# Side-chain changes in a minibinder against a YceI-like protein

An arginine stood out on the strands of this site, long and charged among threonines, alanines and an isoleucine. The target was a lipid/polyisoprenoid-binding YceI-like domain-containing protein from Bacteroidota, and the binder was a helical, 66-residue miniprotein.

Target sequence: MKKTVLILALVTVTGAVFAQRKTTTSAVVAFDASTAIDALPKAENKTVIAALDTKTGSVAFEANVKNFAFSNPTIQEHFNGEKWLNSDQFPTFSFKGNIVNLSAVDLSKDGTYKVDVDGKLSVKGKEQALKTPATLVVKNGVITATSNFSFKLADFGISGAPIEGGKVAKEPKVTVSADFK

Starting binder: EEEEERMTIPELAEEIDQLERIIILLRDMVAGTGDGEAEASLKVAVKQIRAVIRRLKAIKARKEAQ

Predicted structure:
């Protein structure tokens, strides 16, 4: 009885507060560094956390590096190793940025909006500017965001024989998908 | 809610951790902007997320005591 009343009150207040700031704990980031001679350096992370402020256009993502799943466990071990991502020391990839053309869209209305996101991508303790287009699909209060971009491994101090030998792409392709609720 | 009471102990622990990480992410989004209105609005959101965390911890503690 008191538990039921408390749960309803908390849900109502929480729901109202979240209208402006939407979040997810299950965003998806995929990384594809395959080449013509090696298709194996691909991974996907389905437990990425993200937040979007629909009033300011502020957006942020954080991905646990060890949660990127490769089909080959040896490649996954190397990916997390000291010579590559060194995930024991640098446990997360992160992005912090803004929707630059927020005034041109109305996120309170259902629709499909093309926006530009400017921010900083952090990988292996290094920060680089990233500007990427994104698509926002608003339906029933849920904002589904998608974006595709590439980055240069060298910009984050990542190099090695697999890249020089053409087994790992110098500019991996990244796909991002998030359902902000 | 009823869904929360059906969660297993590992599921509750994971959700608590993820909500705590969401608080950090939200603070980072506002940090350094100098926008006092945004900071005040964030404090309200964080307080409400923390209320959810407290509820989940209470449910988890009750299940652990069985």
């Amino acid at each position: 009885m008191k538990k039921t009343v408390l749960i309803l009150a908390l849900v109502t207040v929480t729901g109202a507060v979240f209208a402006q700031r939407k979040t997810t704990t299950s965003a998806v980031v995929a990384f594809d560094a395959s080449t013509a001679i090696d298709a194996l350096p691909k991974a996907e992370n389905k437990t990425v956390i993200a937040a979007l402020d629909t009033k300011t256009g502020s957006v942020a993502f954080e991905a646990n590096v060890k949660n990127f799943a490769f089909s080959n466990p040896t490649i996954q071990e190397h990916f997390n190793g000291e010579k590559w991502l060194n995930s024991d020391q640098f446990p997360t990839f992160s992005f912090k940025g803004n929707i630059v053309n927020l005034s041109a869209v109305d996120l309170s209305k259902d629709g499909t909006y093309k926006v530009d996101v400017d921010g900083k991508l952090s990988v292996k303790g290094k920060e680089q500017a990233l500007k990427t287009p994104a698509t926002l699909v608003v339906k029933n209060g849920v904002i589904t965001a998608t974006s595709n971009f590439s980055f240069k491994l060298a910009d984050f101090g990542i190099s090695g024989a697999p890249i020089e030998g053409g087994k790992v792409a110098k500019e991996p392709k990244v796909t991002v998908s998030a359902d902000f609720k | 809610e009823e869904e929360e009471e059906r969660m297993t102990i590992p599921e509750l622990a994971e959700e608590i951790d993820q909500l705590e990480r969401i608080i950090i992410l939200l603070r980072d989004m506002v940090a350094g902007t100098g926008d006092g209105e945004a900071e005040a609005s964030l404090k309200v959101a964080v307080k409400q997320i923390r209320a959810v965390i407290r509820r989940l911890k209470a449910i988890k503690a009750r299940k652990e005591a069985q």

All structures and outcomes were computed, not measured, with each effect judged by comparing predicted interfaces. Every change was made to the best binder so far, called the baseline, and only improvements were carried forward.

## L25→M

The starting binder could not be placed confidently, so L25, on its second helix, had no reliable contacts. L25→M was a predicted improvement and became the baseline. Methionine lay against target I49, A50, A51, A60, F61 and E62. Its longer, flexible side chain probably fitted this largely nonpolar strand surface.

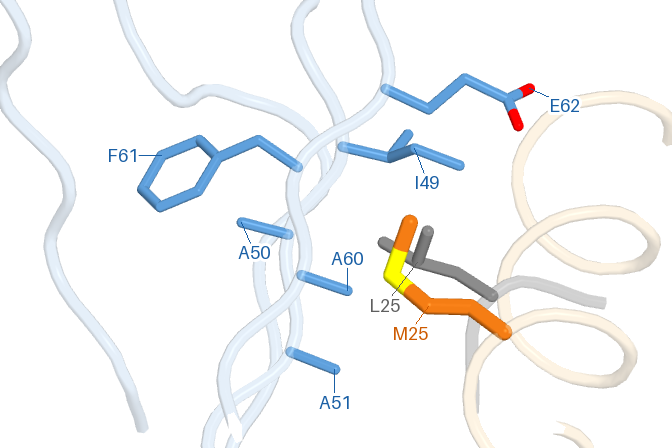
Binder L25→M, old side chain gray and new orange, with target I49, A50, A51, A60, F61 and E62 in blue. Only one of the repeated predictions is pictured each time, with dashes for its possible hydrogen bonds; the discussion ignores those that don't recur across predictions.

## E3→A

E3, on the binder's first helix, had no consistent partner. Judged against the baseline, the E3→A design's predicted hold was neither firmer nor looser. The pose shifted, but alanine found no partner either, suggesting that the glutamate contributed little.

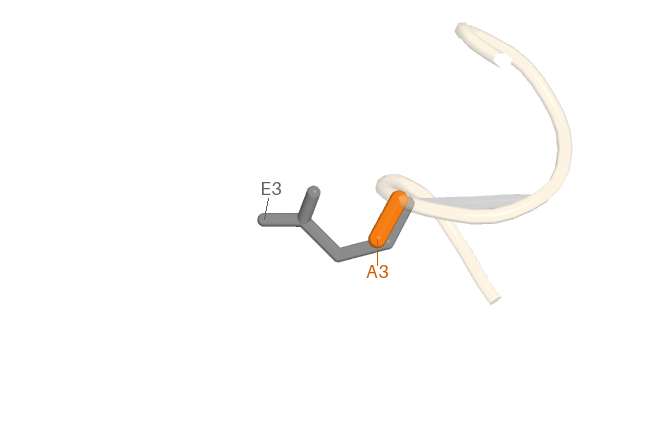
Binder E3→A, with the old binder laid onto the new pose and no target residue close enough to draw.

## E3→L and E4→M

This design replaced two binder glutamates, neither in steady contact with the target. The computed effect was a looser hold. The binder moved, and neither new side chain engaged the target, so their contacts did not explain the loss.

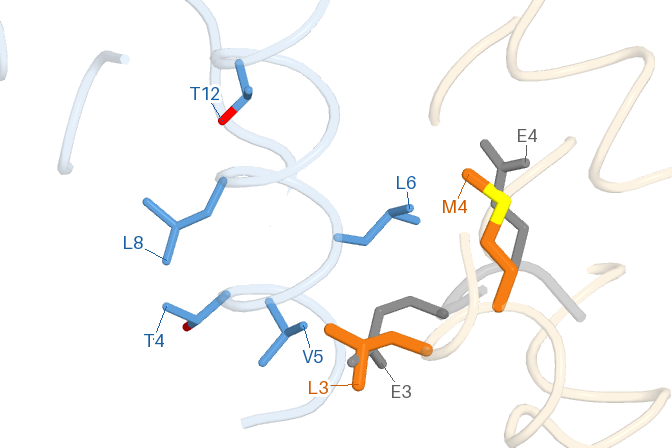
Binder E3→L and E4→M with target T4, V5, L6, L8 and T12.

## I22→S and M25→R

Binder I22 rested against target T23 and I49, and binder M25 covered the patch around target A50. Relative to the baseline, I22→S with M25→R was predicted to bind far worse. No reliable pose remained. Losing nonpolar bulk at 22 or bringing charge onto the patch could each have been responsible.

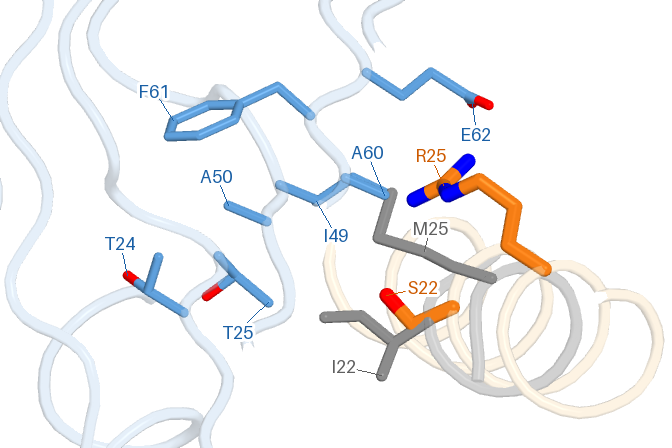
Binder I22→S and M25→R laid onto the earlier pose, near target T24, I49, A50 and E62.

## E3→N and I22→E

Binder E3 had no regular contact, while I22 touched target T23 and I49. E3→N with I22→E was a predicted impairment. The new glutamate hydrogen-bonded to target T23 and touched T25. In a shifted pose, binder D35 gained a salt bridge to target R21, but binder Q18 lost target I49 and its bonds to the backbone of T25 and T47. The rearrangement may have cost more than it returned.

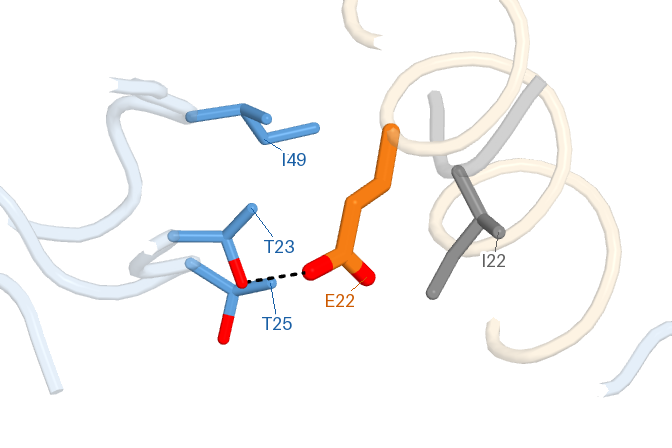
Binder I22→E with target T23, T25 and I49, the old binder laid onto the new pose.

## Q18→N and A45→Q

Binder Q18, on the second helix, bonded to the backbone of target T25 and T47 and touched T25 and I49. A45, on the third, had no steady partner. With Q18→N and A45→Q, the modelled hold was far firmer, and both entered the baseline.

The pose shifted, with asparagine keeping the packing and binder E14 gaining hydrogen bonds to target T47 and N67. Q45 bonded to both backbone and side chain of target R21, plausibly because an amide can both donate and accept. Neither change could be credited alone.

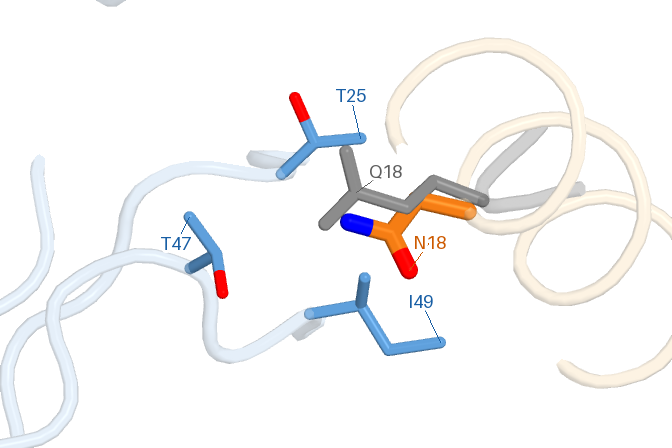
Binder Q18→N with target T25, T47 and I49.

## N18→I and Q45→G

These changes removed both amides, N18 beside target T25 and I49, and Q45 at target R21. The predicted hold became much looser. Isoleucine touched only target T25, glycine merely grazed target F18, and binder E14 lost its partners. Glycine could not replace the side-chain bonds and may also have destabilized the helix.

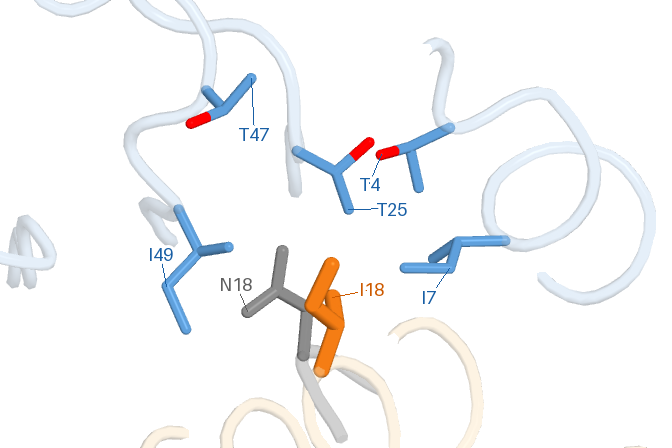
Binder N18→I with target T4, I7, T25, T47 and I49.

## E3→F and M25→L

Binder E3 now touched target I7, while M25 spanned target I49, A50, A51, A60 and F61. E3→F with M25→L was expected to bind about as well as the baseline. Phenylalanine had no lasting contact, and leucine kept only target I49. The contacts did not explain this tolerance, though the bonds at binder Q45 may have helped hold the pose.

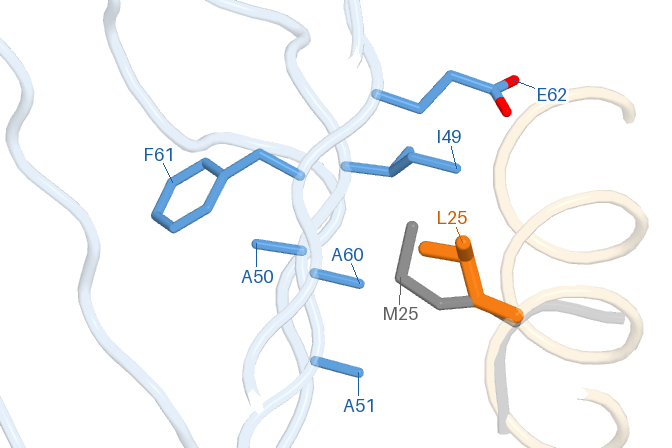
Binder M25→L with target I49, A50, A51, A60, F61 and E62.

## N18→M and M29→E

Binder N18 lay against target T25 and I49, and M29, further along the same helix, against target A51, L52, S58 and V59. N18→M with M29→E was a large predicted impairment. M18 added contact with target T47, while E29 had just a hydrogen bond to target S58. A carboxylate probably substituted poorly for methionine's broad packing, although the change at 18 may have contributed.

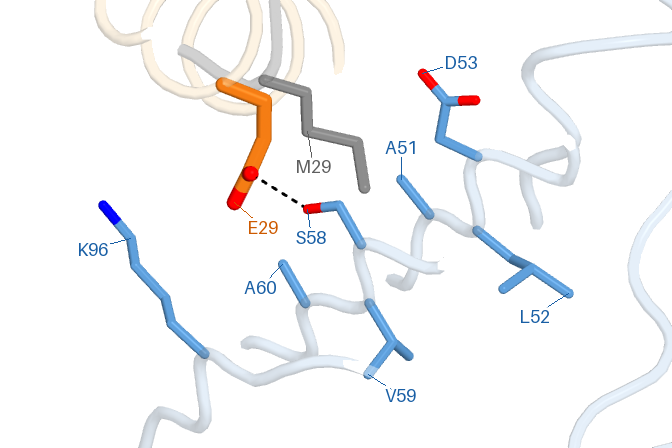
Binder M29→E with target A51, L52, D53, S58 and V59.

## E1→S and I22→L

E1, at the binder's tip, made no steady contact, and I22 met target T23 and I49. The design with E1→S and I22→L had a firmer predicted hold and became the baseline. Serine stayed unengaged, leucine touched only target T23, and binder M29 lost target V59. Leucine's greater preference for helices may have helped, but the contacts offered no explanation and the changes were not separated.

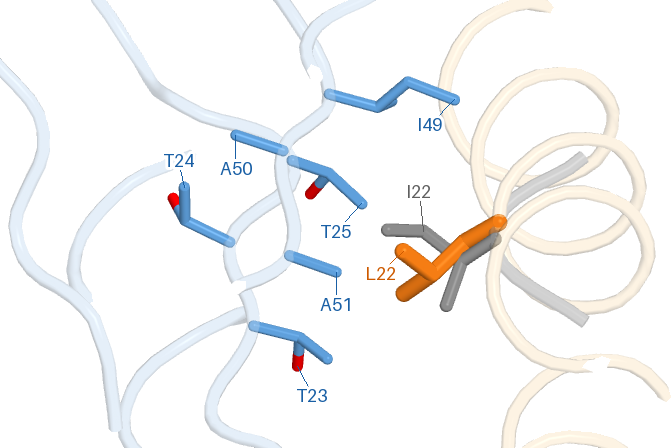
Binder I22→L with target T23, T24, T25 and I49.

## M25→L and Q45→F

Here the changes fell on binder M25, covering the patch around target A50, and Q45, bonded to target R21. The modelled hold loosened. Leucine reached only target I49, A50 and A60, while phenylalanine leaned on target R21 and T23 without hydrogen bonds. Since M25→L had been tolerated alongside E3→F, the missing amide was the likelier cause.

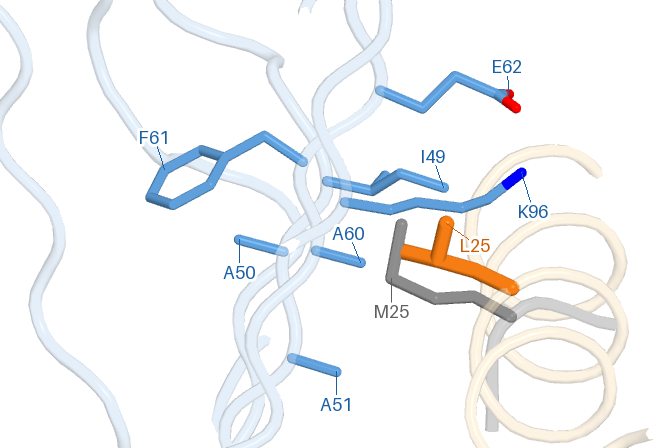
Binder M25→L with target I49, A50, A51, A60, F61, E62 and K96.

## E14→Q and Q48→E

Binder E14, on the second helix, bonded to target T47 and N67, and Q48, on the third, touched target T14. E14→Q with Q48→E was predicted to bind much like the baseline. Q14 kept the bond to target N67, and E48 only brushed target V13, suggesting that the lost contacts were peripheral.

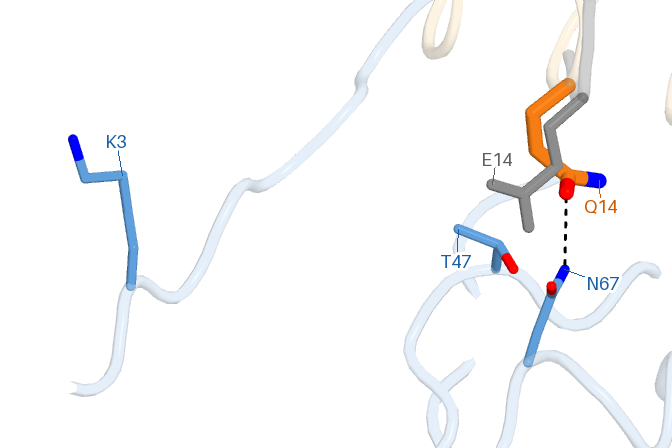
Binder E14→Q with target K3, T47 and N67.

## E14→T

Binder E14, with its hydrogen bonds to target T47 and N67, was next changed alone. E14→T was a wash in the prediction. The shorter threonine still touched target T47 but made neither bond, so those bonds apparently added little.

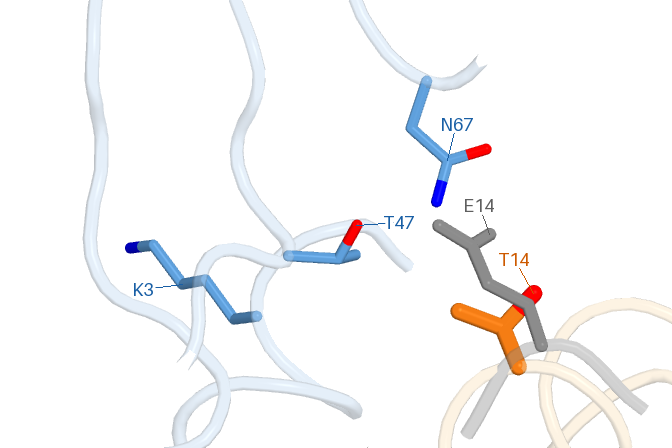
Binder E14→T with target K3, T47 and N67.

## L22→R

Binder L22 sat against target T23. Compared with the baseline, the L22→R design's computed hold was far looser. The binder could no longer be placed with confidence. A long, charged side chain probably could not be accommodated where the helix met the strands.

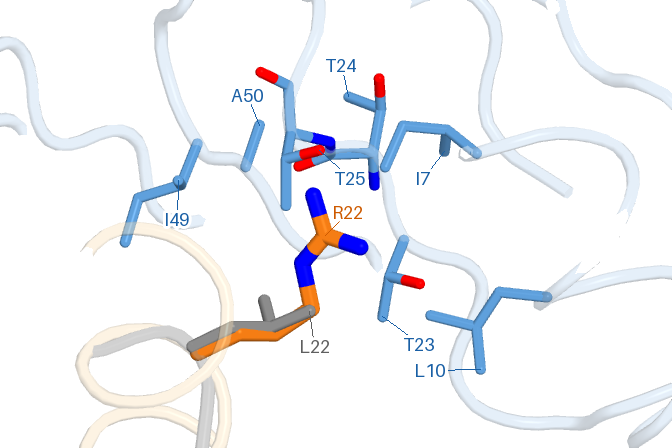
Binder L22→R laid onto the earlier pose, near target I7, L10, T23 and I49.

## L26→F

This change enlarged binder L26, which touched target R21 and T23 from the second helix. The predicted effect was a much looser hold. Phenylalanine kept both partners and added target A51, and the backbone of binder A38 gained a bond to target R21. Contacts alone did not account for the loss; the rigid ring may have crowded the interface.

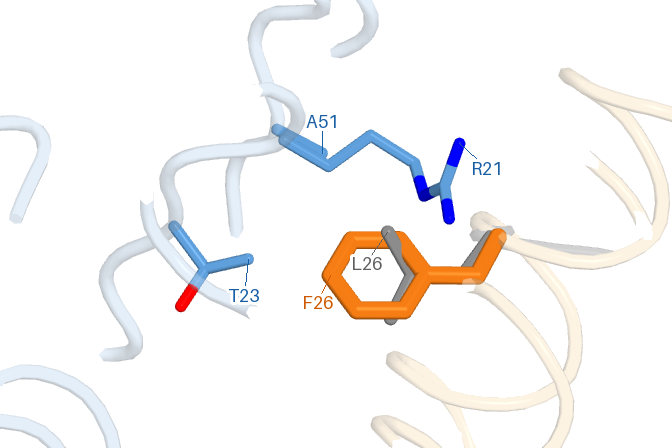
Binder L26→F with target R21, T23 and A51.

## N18→Y and M25→H

Binder N18 touched target T25 and I49 and bonded to the backbone of T47, while M25 occupied its usual patch. N18→Y with M25→H was expected to bind far worse than the baseline. No dependable pose emerged. Either ring may have fitted poorly where a small amide or flexible chain had been.

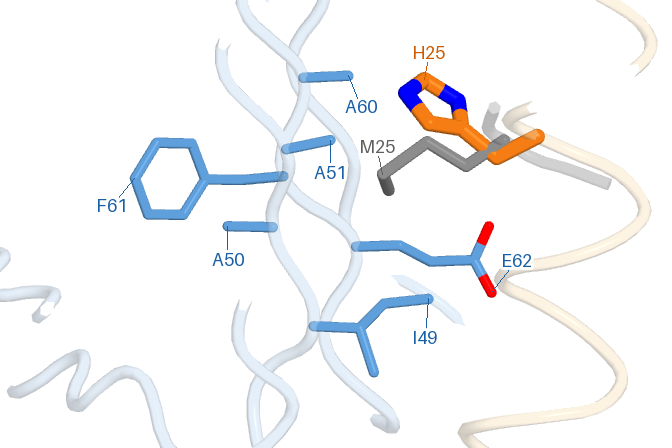
Binder M25→H laid onto the earlier pose, near target I49, A50, A60 and F61.

## P10→D and Q48→E

Binder P10, early in the second helix, had no stable contact, and Q48 touched target T14. P10→D with Q48→E made no appreciable predicted difference. Aspartate found no partner, and glutamate only skimmed target V13 and G15. Both charges probably remained exposed to solvent.

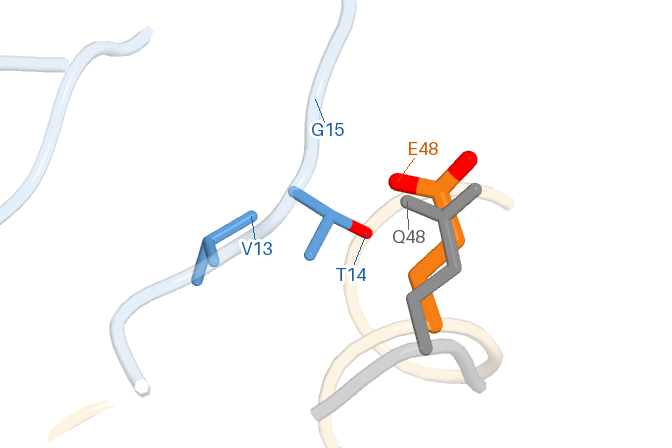
Binder Q48→E with target V13, T14 and G15.

## E1→S, Q18→N, I22→L, L25→M and A45→Q together

The best design overall carried these five changes, had a confident predicted interface and ranked far above the start.

Final binder: SEEEERMTIPELAEEIDNLERLIIMLRDMVAGTGDGEAEASLKVQVKQIRAVIRRLKAIKARKEAQ

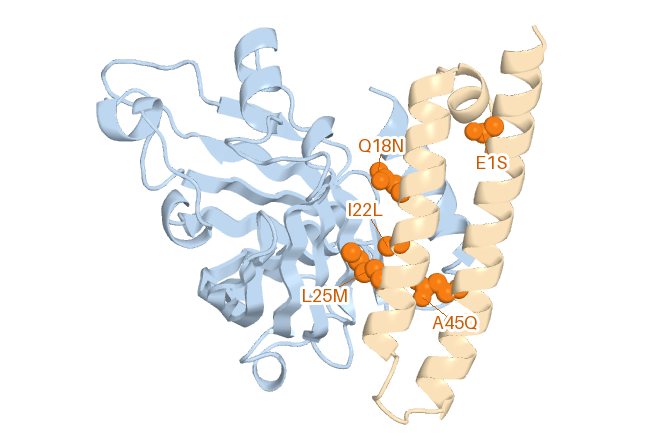
The final complex, target pale blue and binder pale orange, with side chains that differ from the start as orange spheres.

The predictions favored an aliphatic face on the binder's second helix, laid across the target's strands. Methionine at 25 covered the patch around target I49, A50 and A60, although leucine was tolerated in one pairing. Leucines at 22 and 26 met target T23, and methionine at 29 lay by target A51 and L52. Amides were favored around this core, with N18 near the backbone of target T47 and Q45 bonded to target R21, though the evidence for binder positions 18, 29 and 45 came only from paired changes.

Binder positions 3, 10, 14 and 48 accepted some substitutions. The predictions argued most directly against arginine at 22 and phenylalanine at 26. Less conclusively, they argued against other charged or polar residues at 22, 25 and 29, bulky hydrophobic residues at 18, and removal of the amide at 45.